User: The target is acyl carrier protein from Legionella: MKREQVTERIQELFRDVFDDQSLVIHESMSSSNLATWDSLHHISLLVAIQNEFQIKFSLIEIQDLQNIGSIIDLILQHVNAE

The starting antibody Fv, numbered sequentially along each chain, is: VH: QVQLVQSGAEVKKPGSSVKVSCKASGGLYVDDAISWVRQAPGQGLEWMGWIQPAFGVTNYAQKFQGRVIITADESSNTAYMELNSLKSEDTAVYYCAKASLGNVISRSGGLGILIEIWGQGTMVTVSS VL: DIVLTQTPLSLPVSLGDQASISCRSSQSLLHSNGNTYLHWYLQKPGQSPKLLIYKVSNRASGVPDRFSGSGSGTDFTLKISRVEAEDLGVYFCSQSTQPSELTFGAGTKLELK

A model of the two together, with the target as the first chain:
Amino acid sequence: MKREQVTERIQELFRDVFDDQSLVIHESMSSSNLATWDSLHHISLLVAIQNEFQIKFSLIEIQDLQNIGSIIDLILQHVNAE
Amino acid sequence: QVQLVQSGAEVKKPGSSVKVSCKASGGLYVDDAISWVRQAPGQGLEWMGWIQPAFGVTNYAQKFQGRVIITADESSNTAYMELNSLKSEDTAVYYCAKASLGNVISRSGGLGILIEIWGQGTMVTVSS
Amino acid sequence: DIVLTQTPLSLPVSLGDQASISCRSSQSLLHSNGNTYLHWYLQKPGQSPKLLIYKVSNRASGVPDRFSGSGSGTDFTLKISRVEAEDLGVYFCSQSTQPSELTFGAGTKLELK
């Protein structure tokens, strides 16, 4: 998959999890600059991503996620690993 | 395949505390929780609480609220259960167990937890 | 608190018998999402419990088809069509309808006559 395809699919997941249909994501967004992004929303988002892409994230893999860009990087690592 | 390996048996005096460890040797995923359940000799199973290790979200059984502290070290895939102010009736085998959270929805609150895999148990004896 | 009441507490059998264990809940276990979070565990002597049946009637991986679960609302049953020696032990029902309250029945000991 390409980065743009992943971004488009997770855009809808963000809107659903945060209950905000006007939300437009960009790769620099993080819990530090989106006030509604607390730990429960973070868990819900990662679980939604696991289900959307049929992948599983280990605890080690998620320790260093900084922003949406690093989340997209992690998704691409899983889906392109075959 | 995940295995849960618990720390060894302990003998404690009344009024002291115990901390039992639980390591997931196959690793944990973001939707995993570690539940703690105890079983007194010849008795049934009693749920104590659970933790979601990824972010440290906890739920405690009301009976143990204020006496139990459940923590996790996500870098080592290890959970801990600490029980304070021990009494003789706390003598039991303490199990950790891996559970699936499904979708954690704090707003609706309503998803069930399924305990799938149990550790070997840790005998804690509280005696004078 | 949701209370689970198992009957009988002790069930003596001969090998090859059919066995039936009841679990009754103090309130409905039907979740608003349509699921019923009633599970069964087997604890063999000297072992940790193992998942047997989840969500009323679903057998866990590796569980023989002689085990079946049924029920709804507040009344649930575990059946063993032909008891084998490996089935002996204590059976617990459990509910996990809400994440803040997991409970277990007192157990039913399946033992030889």
């Amino acid at each position: 998959m390409k980065r743009e395809q992943v971004t488009e699919r997770i855009q809808e997941l963000f809107r659903d999890v945060f209950d905000d249909q006007s939300l437009v994501i960009h790769e620099s967004m993080s819990s530090s600059n989106l006030a509604t992004w607390d730990s429960l929303h973070h868990i819900s988002l990662l679980v939604a991503i696991q289900n959307e892409f049929q992948i599983k994230f280990s605890l080690i893999e998620i320790q260093d996620l900084q922003n949406i860009g690093s989340i997209i990087d992690l998704i691409l690592q899983h889906v392109n690993a075959e | 395949q995940v295995q849960l390996v618990q720390s060894g048996a302990e003998v404690k005096k009344p009024g002291s505390s115990v901390k039992v460890s639980c390591k997931a040797s196959g690793g944990l995923y973001v939707d995993d929780a570690i539940s703690w359940v105890r079983q007194a000799p010849g008795q049934g199973l009693e749920w104590m609480g659970w933790i979601q290790p990824a972010f440290g979200v906890t739920n405690y059984a009301q009976k143990f609220q204020g006496r139990v502290i459940i923590t996790a070290d996500e870098s080592s895939n290890t959970a801990y259960m600490e029980l304070n102010s021990l009494k003789s009736e706390d003598t039991a085998v303490y199990y950790c167990a891996k559970a699936s959270l499904g979708n954690v929805i704090s707003r609706s609150g309503g998803l069930g937890i399924l305990i799938e895999i149990w550790g070997q148990g840790t005998m804690v004896t509280v005696s004078s | 608190d949701i209370v689970l009441t198992q009957t009988p507490l002790s069930l003596p059998v001969s090998l090859g018998d059919q066995a039936s264990i009841s679990c009754r809940s103090s309130q409905s276990l039907l979740h608003s999402n349509g699921n019923t979070y009633l599970h069964w565990y087997l604890q063999k002597p000297g072992q940790s419990p193992k998942l047997l049946i989840y969500k009323v009637s679903n057998r866990a991986s590796g569980v023989p088809d002689r085990f079946s679960g049924s029920g709804s609302g507040t009344d649930f049953t575990l059946k063993i069509s032909r008891v084998e020696a490996e089935d002996l032990g204590v059976y617990f029902c459990s509910q996990s309808t809400q994440p803040s309250e997991l409970t277990f029945g007192a157990g039913t000991k399946l033992e030889l006559k």

Expert: All structures and binding outcomes here come from computational prediction, not measurement.

User: In the binder's heavy chain, do H:L28D and H:F55R do anything to binding at all?

Expert: Yes, they sharply weaken predicted binding. In the starting template, H:L28 in CDR-H1 rests against target L59, and H:F55 in CDR-H2 covers target H42, I43, L46 and I62. The variant has no reliable pose. Charges probably suit these largely hydrophobic surfaces poorly, though either swap could be responsible.

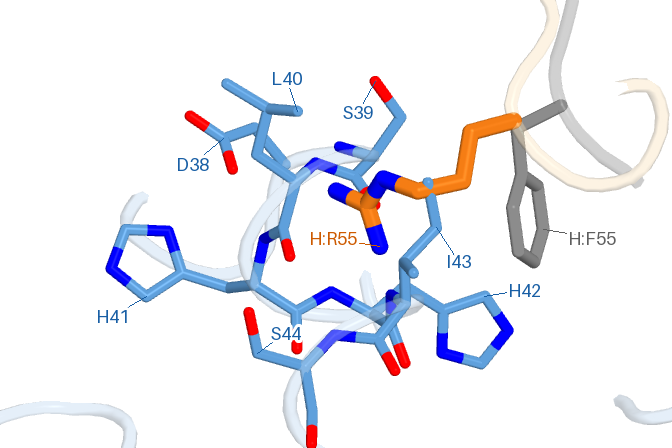
H:F55R, overlaid on the earlier pose near target H42 and I43, with the old side chain gray, the new orange and target residues blue. Here and below, any dashes link polar atoms that lie close in one sampled model; the text counts only contacts that most of the models share.

User: Do H:L28F and H:V30I weaken or strengthen the association?

Expert: They weaken it in the prediction. H:V30 sits against target L46, Q50 and I62, with a backbone hydrogen bond to F57. Both replacements are hydrophobic but larger, so crowding is plausible, though the variant's pose is too uncertain to show it.

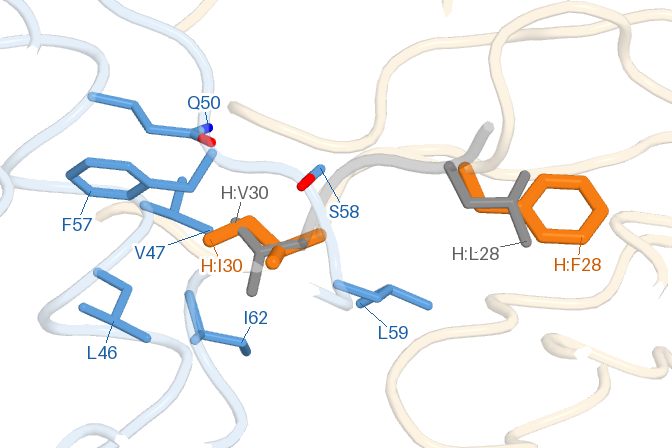
H:L28F and H:V30I with target L46, Q50, F57, L59 and I62.

User: For H:L28K with H:P53L, which way does binding move?

Expert: Downward, as modelled. The lysine keeps the backbone hydrogen bond to target L59 but loses leucine's packing. H:P53 grazes L59, whereas its replacement makes no lasting contact. Framework H:E74 also leaves L59, while H:V57 gains target S39. Poorer coverage of L59 may be the cost.

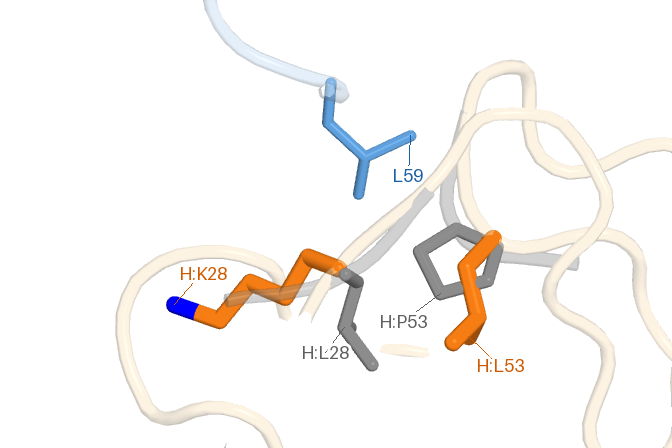
H:L28K and H:P53L with target L59.

User: Give me a call on H:G102E: keep, cut, or indifferent?

Expert: Keep; predicted binding improves, and this becomes the template. Neither glycine nor glutamate at this CDR-H3 position touches the target consistently. H:V30 gains packing against target F57, but the contacts don't explain how the swap helps.

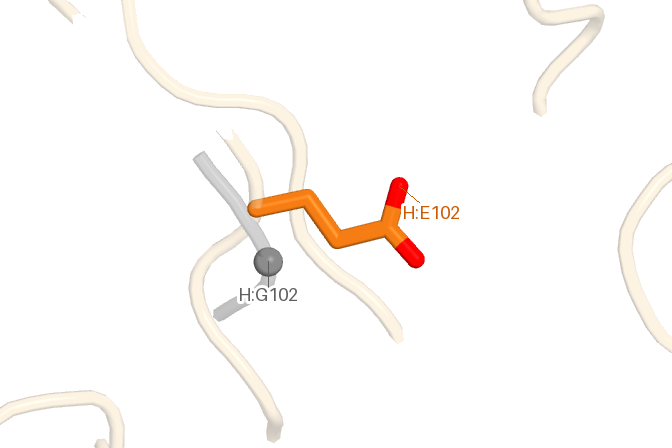
H:G102E, with no target residue close enough to draw.

User: Does H:Y29R outperform the template?

Expert: No, it is predicted to underperform badly. The tyrosine lies along the target's K56, F57 and S58 loop, which arginine only skims. H:L28 also loses its packing on target L59, and H:V30 loses Q50 and its backbone bond to F57. The ring seems to seat CDR-H1, and a positive charge near K56 may add repulsion.

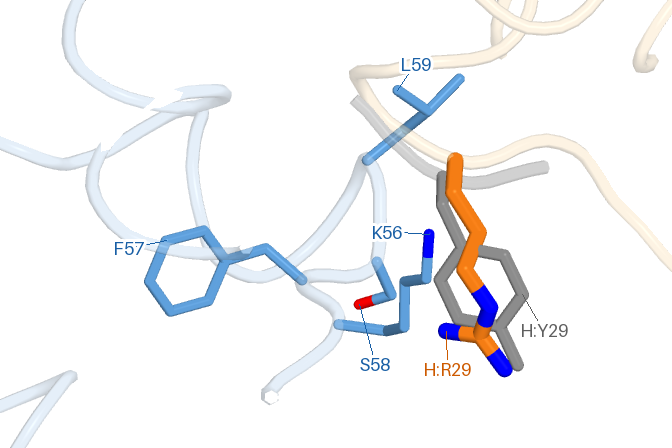
H:Y29R with target K56, F57, S58 and L59.

User: Do H:Y29F and H:N103G affect binding at all?

Expert: Yes, they weaken it in the model. Phenylalanine keeps tyrosine's loop contacts, and position H:103 brushes target V47 either way, but H:V30 loses its packing on F57. The missing hydroxyl or a floppier CDR-H3 could be responsible.

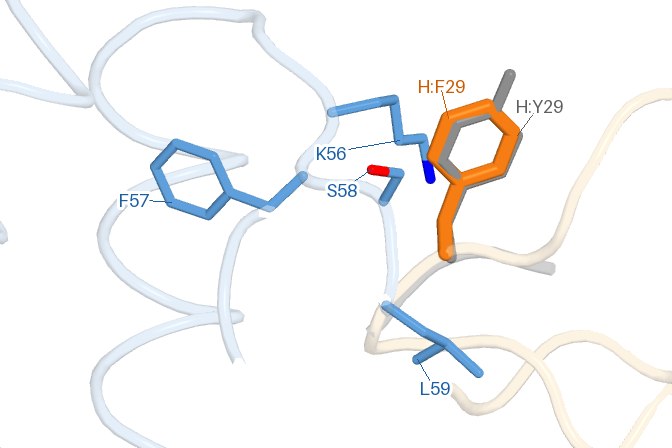
H:Y29F with target K56, F57, S58 and L59.

User: Does H:L28Y weaken or strengthen the association?

Expert: The prediction is that it weakens it. Tyrosine still packs against target L59 and bonds to its backbone, but H:F55 loses target L46 and H:V57 loses I43. The larger ring may shift the binder enough to loosen CDR-H2.

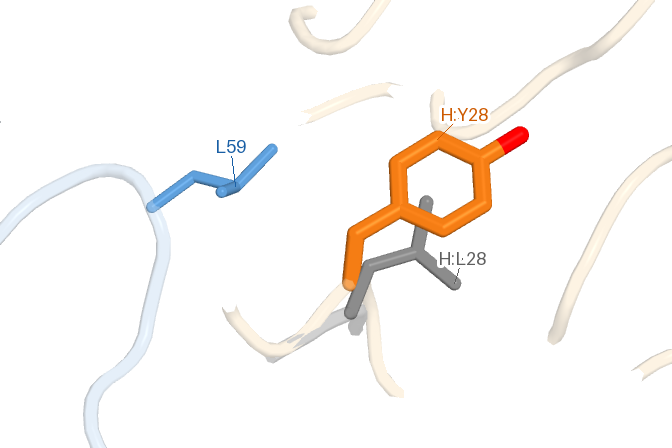
H:L28Y with target L59.

User: What direction does binding take with H:V104Y and H:I105V?

Expert: No real change is predicted, so the template stays. H:V104 has no stable contact and H:I105 only grazes target V17. Both replacements just brush D16, apparently too lightly to matter.

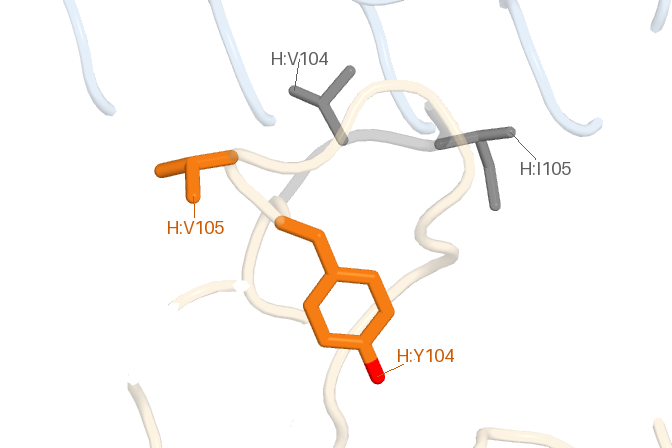
H:V104Y and H:I105V, with the old binder overlaid on the new pose and no target residue close enough to draw.

User: Keep, cut, or indifferent on H:D31S with H:S106R?

Expert: Keep both in the template; computed binding improves. Position H:31 trades a salt bridge with target K56 for a hydrogen bond to Q50. Where H:S106 made no steady contact, arginine packs against target D16 and forms a salt bridge with it. H:V57 gains target S39, while H:Y29 loses S58. Either new polar pairing could account for the gain.

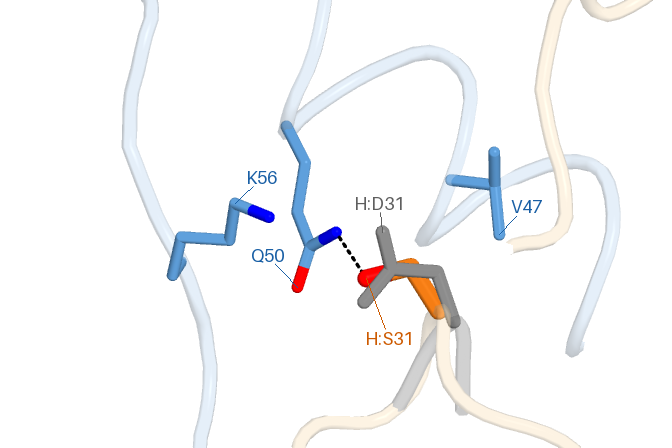
H:D31S with target V47, Q50 and K56.

User: Does H:F55L outperform the template?

Expert: No, it underperforms in the prediction. Leucine holds target H42 and I43 but loses L46 and I62. This lone swap suggests that being hydrophobic is not enough here: the patch appears to need phenylalanine's breadth and reach.

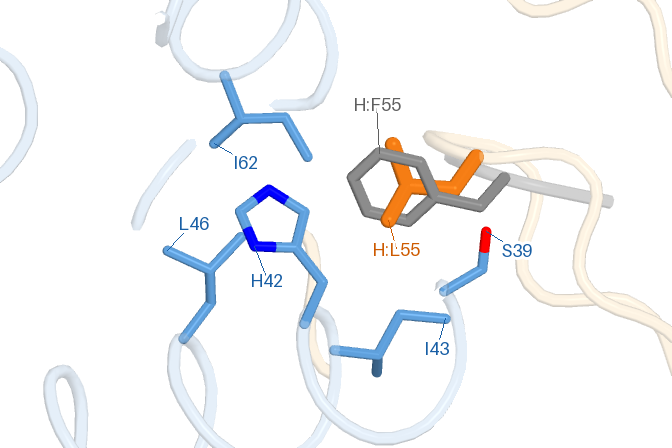
H:F55L with target H42, I43, L46 and I62.

User: Do H:L28V and H:S31I do anything to binding?

Expert: Yes, predicted binding falls steeply, and no dependable pose emerges. Valine is shorter than the leucine that meets target L59, and isoleucine cannot make serine's side-chain hydrogen bond to Q50. Either change might unseat CDR-H1.

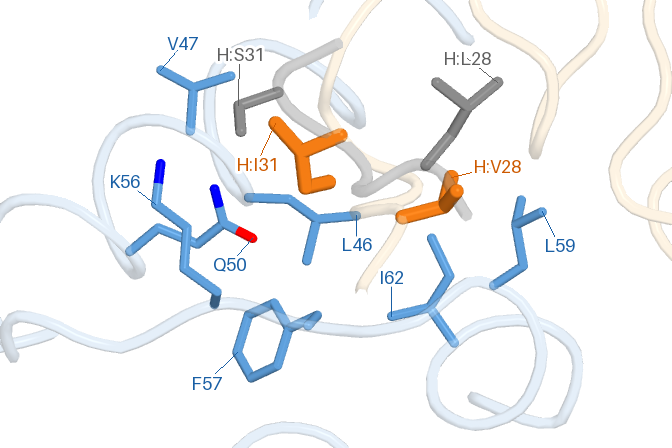
H:L28V and H:S31I with target V47, Q50, K56 and L59.

User: Do H:S31K and H:F55N weaken or strengthen the association?

Expert: They weaken it greatly, as modelled, leaving the binder's placement uncertain. Lysine replaces the small partner of target Q50 with a long, positive side chain near K56. Asparagine offers a small polar group to the patch around I43 and L46. Both are plausible liabilities.

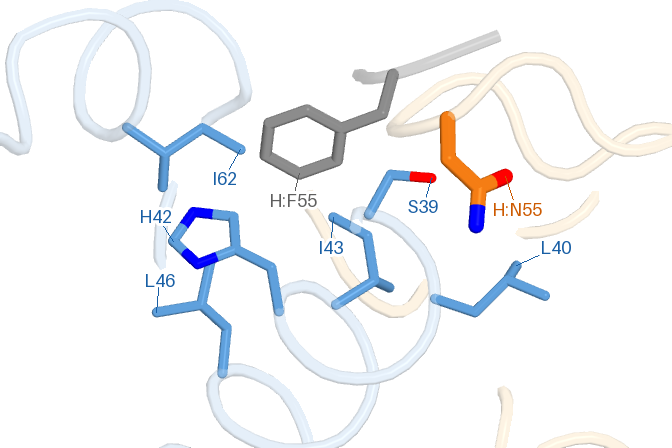
H:F55N with target H42, I43, L46 and I62.

User: For H:A54G with H:I105R, which way does binding go?

Expert: Upward in the prediction, and both join the template. H:A54 grazes target L59 and I62, and glycine only L59. H:I105 has no steady contact in the outgoing template, while arginine brushes target L13 and D16. Extra flexibility beside H:F55 or attraction to D16 might help, but such light contacts don't settle it.

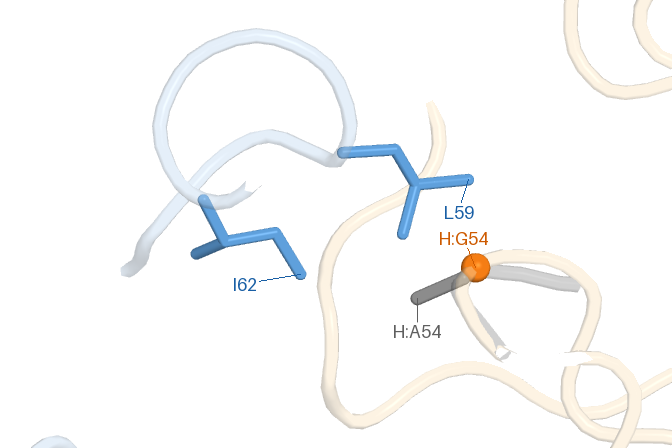
H:A54G with target L59 and I62.

User: What is your call on H:F55T with H:R107F?

Expert: Cut; predicted binding worsens. Threonine retains only target I43 from phenylalanine's patch. H:R107 has no stable contact, and its replacement merely skims target V17 and D19. The lost packing is the likelier cause, given what H:F55L does alone.

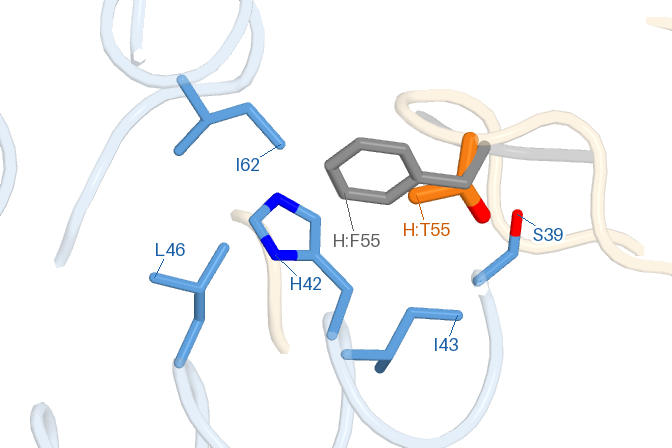
H:F55T with target H42, I43, L46 and I62.

User: Does the variant with H:S31W and H:R105Y outperform the template?

Expert: No, it is predicted to do far worse and has no trustworthy pose. Tryptophan puts great bulk where serine bonds to target Q50, and tyrosine removes the positive charge near D16. Crowding at H:31 would fit the earlier large replacements, but each of those also comes with a second swap.

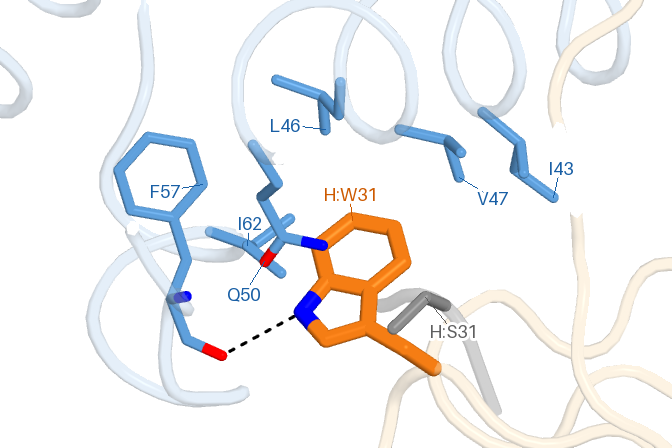
H:S31W with target L46, V47, Q50 and F57.

User: Do H:Y29F and H:L111P change binding at all?

Expert: Yes, they weaken it severely in the model. Phenylalanine keeps target K56 and F57 and adds S58. In CDR-H3, H:L111 lies against target L40, I43 and S44, all of which proline loses; H:V57 also leaves S39. That points toward the proline, although H:Y29F may share the blame.

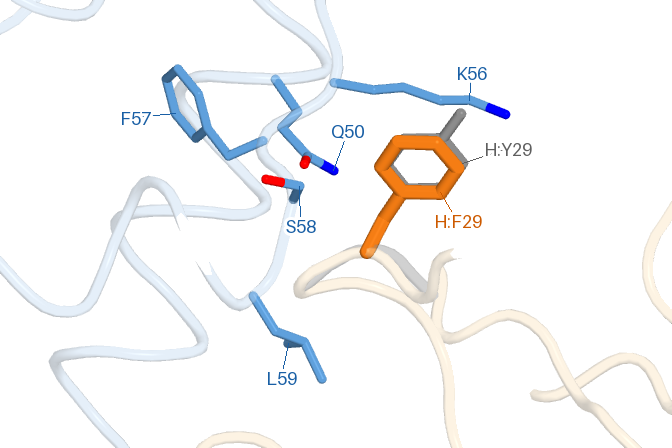
H:Y29F with target K56, F57 and S58.

User: Do H:G109L and H:L111Y weaken or strengthen the association?

Expert: They are predicted to weaken it. H:G109 brushes target V17, H41 and S44, whereas leucine there packs against L40. Tyrosine at H:111 loses that position's hold on the helix. H:R106 gains target V17, F18 and D19, and H:V57 loses S39. CDR-H3 seems to rearrange without making up for H:L111.

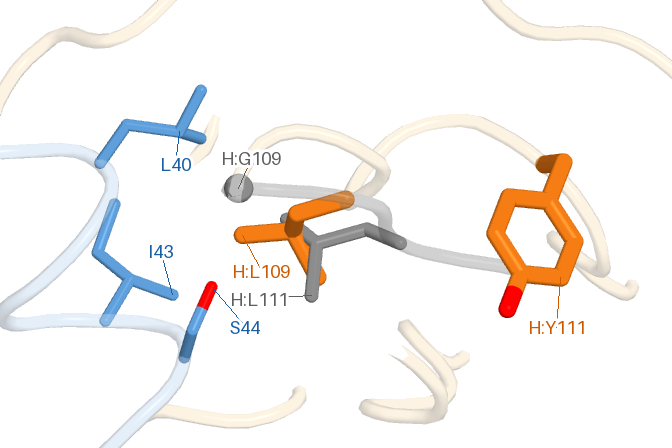
H:G109L and H:L111Y with target L40, I43 and S44, the old binder overlaid on the new pose.

User: And the direction for H:G110K?

Expert: Essentially no change is predicted, so the template stays. Glycine grazes target S44, and lysine makes no lasting contact. H:N103 trades packing on target A48 for a hydrogen bond to the S44 backbone, perhaps an even exchange.

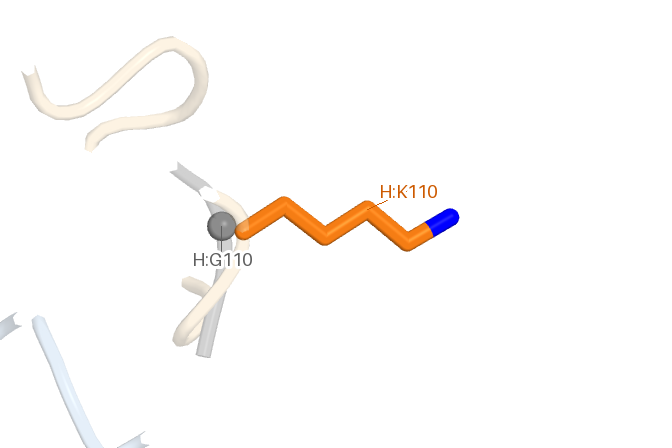
H:G110K, with no target residue close enough to draw.

User: Which design is best overall?

Expert: The one carrying H:D31S, H:A54G, H:G102E, H:I105R and H:S106R. It is predicted to bind far better than the start, with a confidently modelled interface.

Its sequence is: VH: QVQLVQSGAEVKKPGSSVKVSCKASGGLYVSDAISWVRQAPGQGLEWMGWIQPGFGVTNYAQKFQGRVIITADESSNTAYMELNSLKSEDTAVYYCAKASLENVRRRSGGLGILIEIWGQGTMVTVSS VL: DIVLTQTPLSLPVSLGDQASISCRSSQSLLHSNGNTYLHWYLQKPGQSPKLLIYKVSNRASGVPDRFSGSGSGTDFTLKISRVEAEDLGVYFCSQSTQPSELTFGAGTKLELK

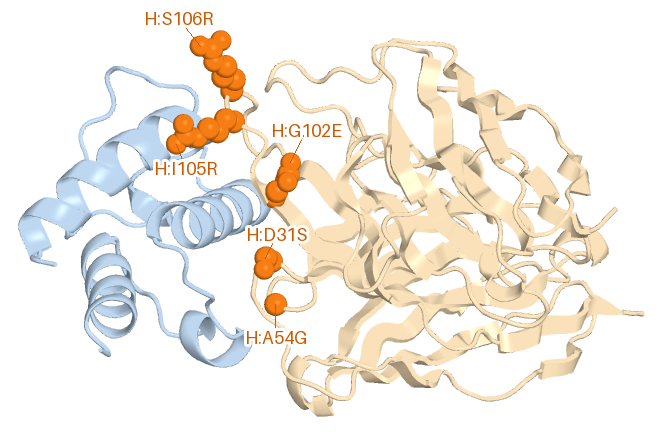
The final complex, with the target pale blue, the binder pale orange and side chains that differ from the start as orange spheres.

User: So what does this target want from a binder?

Expert: The predictions favor well-fitted hydrophobic side chains from all three heavy-chain loops. Single swaps give the clearest support: leucine at H:28 against target L59, tyrosine at H:29 along K56 and F57, and phenylalanine at H:55 across H42, I43, L46 and I62. Paired swaps also suggest keeping valine at H:30, whose backbone bonds to target F57, and leucine at H:111 against L40, I43 and S44. H:Q52 and H:V57 add packing on target I43, and H:N103 on A48.

Around that core, the predictions favor a small polar residue at H:31 for target Q50, while H:E74 hydrogen-bonds to Q63. Glutamate at H:102 helps for unclear reasons. Glycine at H:54 and arginines at H:105 and H:106 arrive in favorable pairs, so their individual worth is unknown, and the salt bridge to target D16 is not among the final design's firm contacts.

They argue against charges at H:28, H:29 or H:55, a ring at H:28, a smaller side chain at H:55 and, more tentatively, bulk at H:31 or replacing H:L111.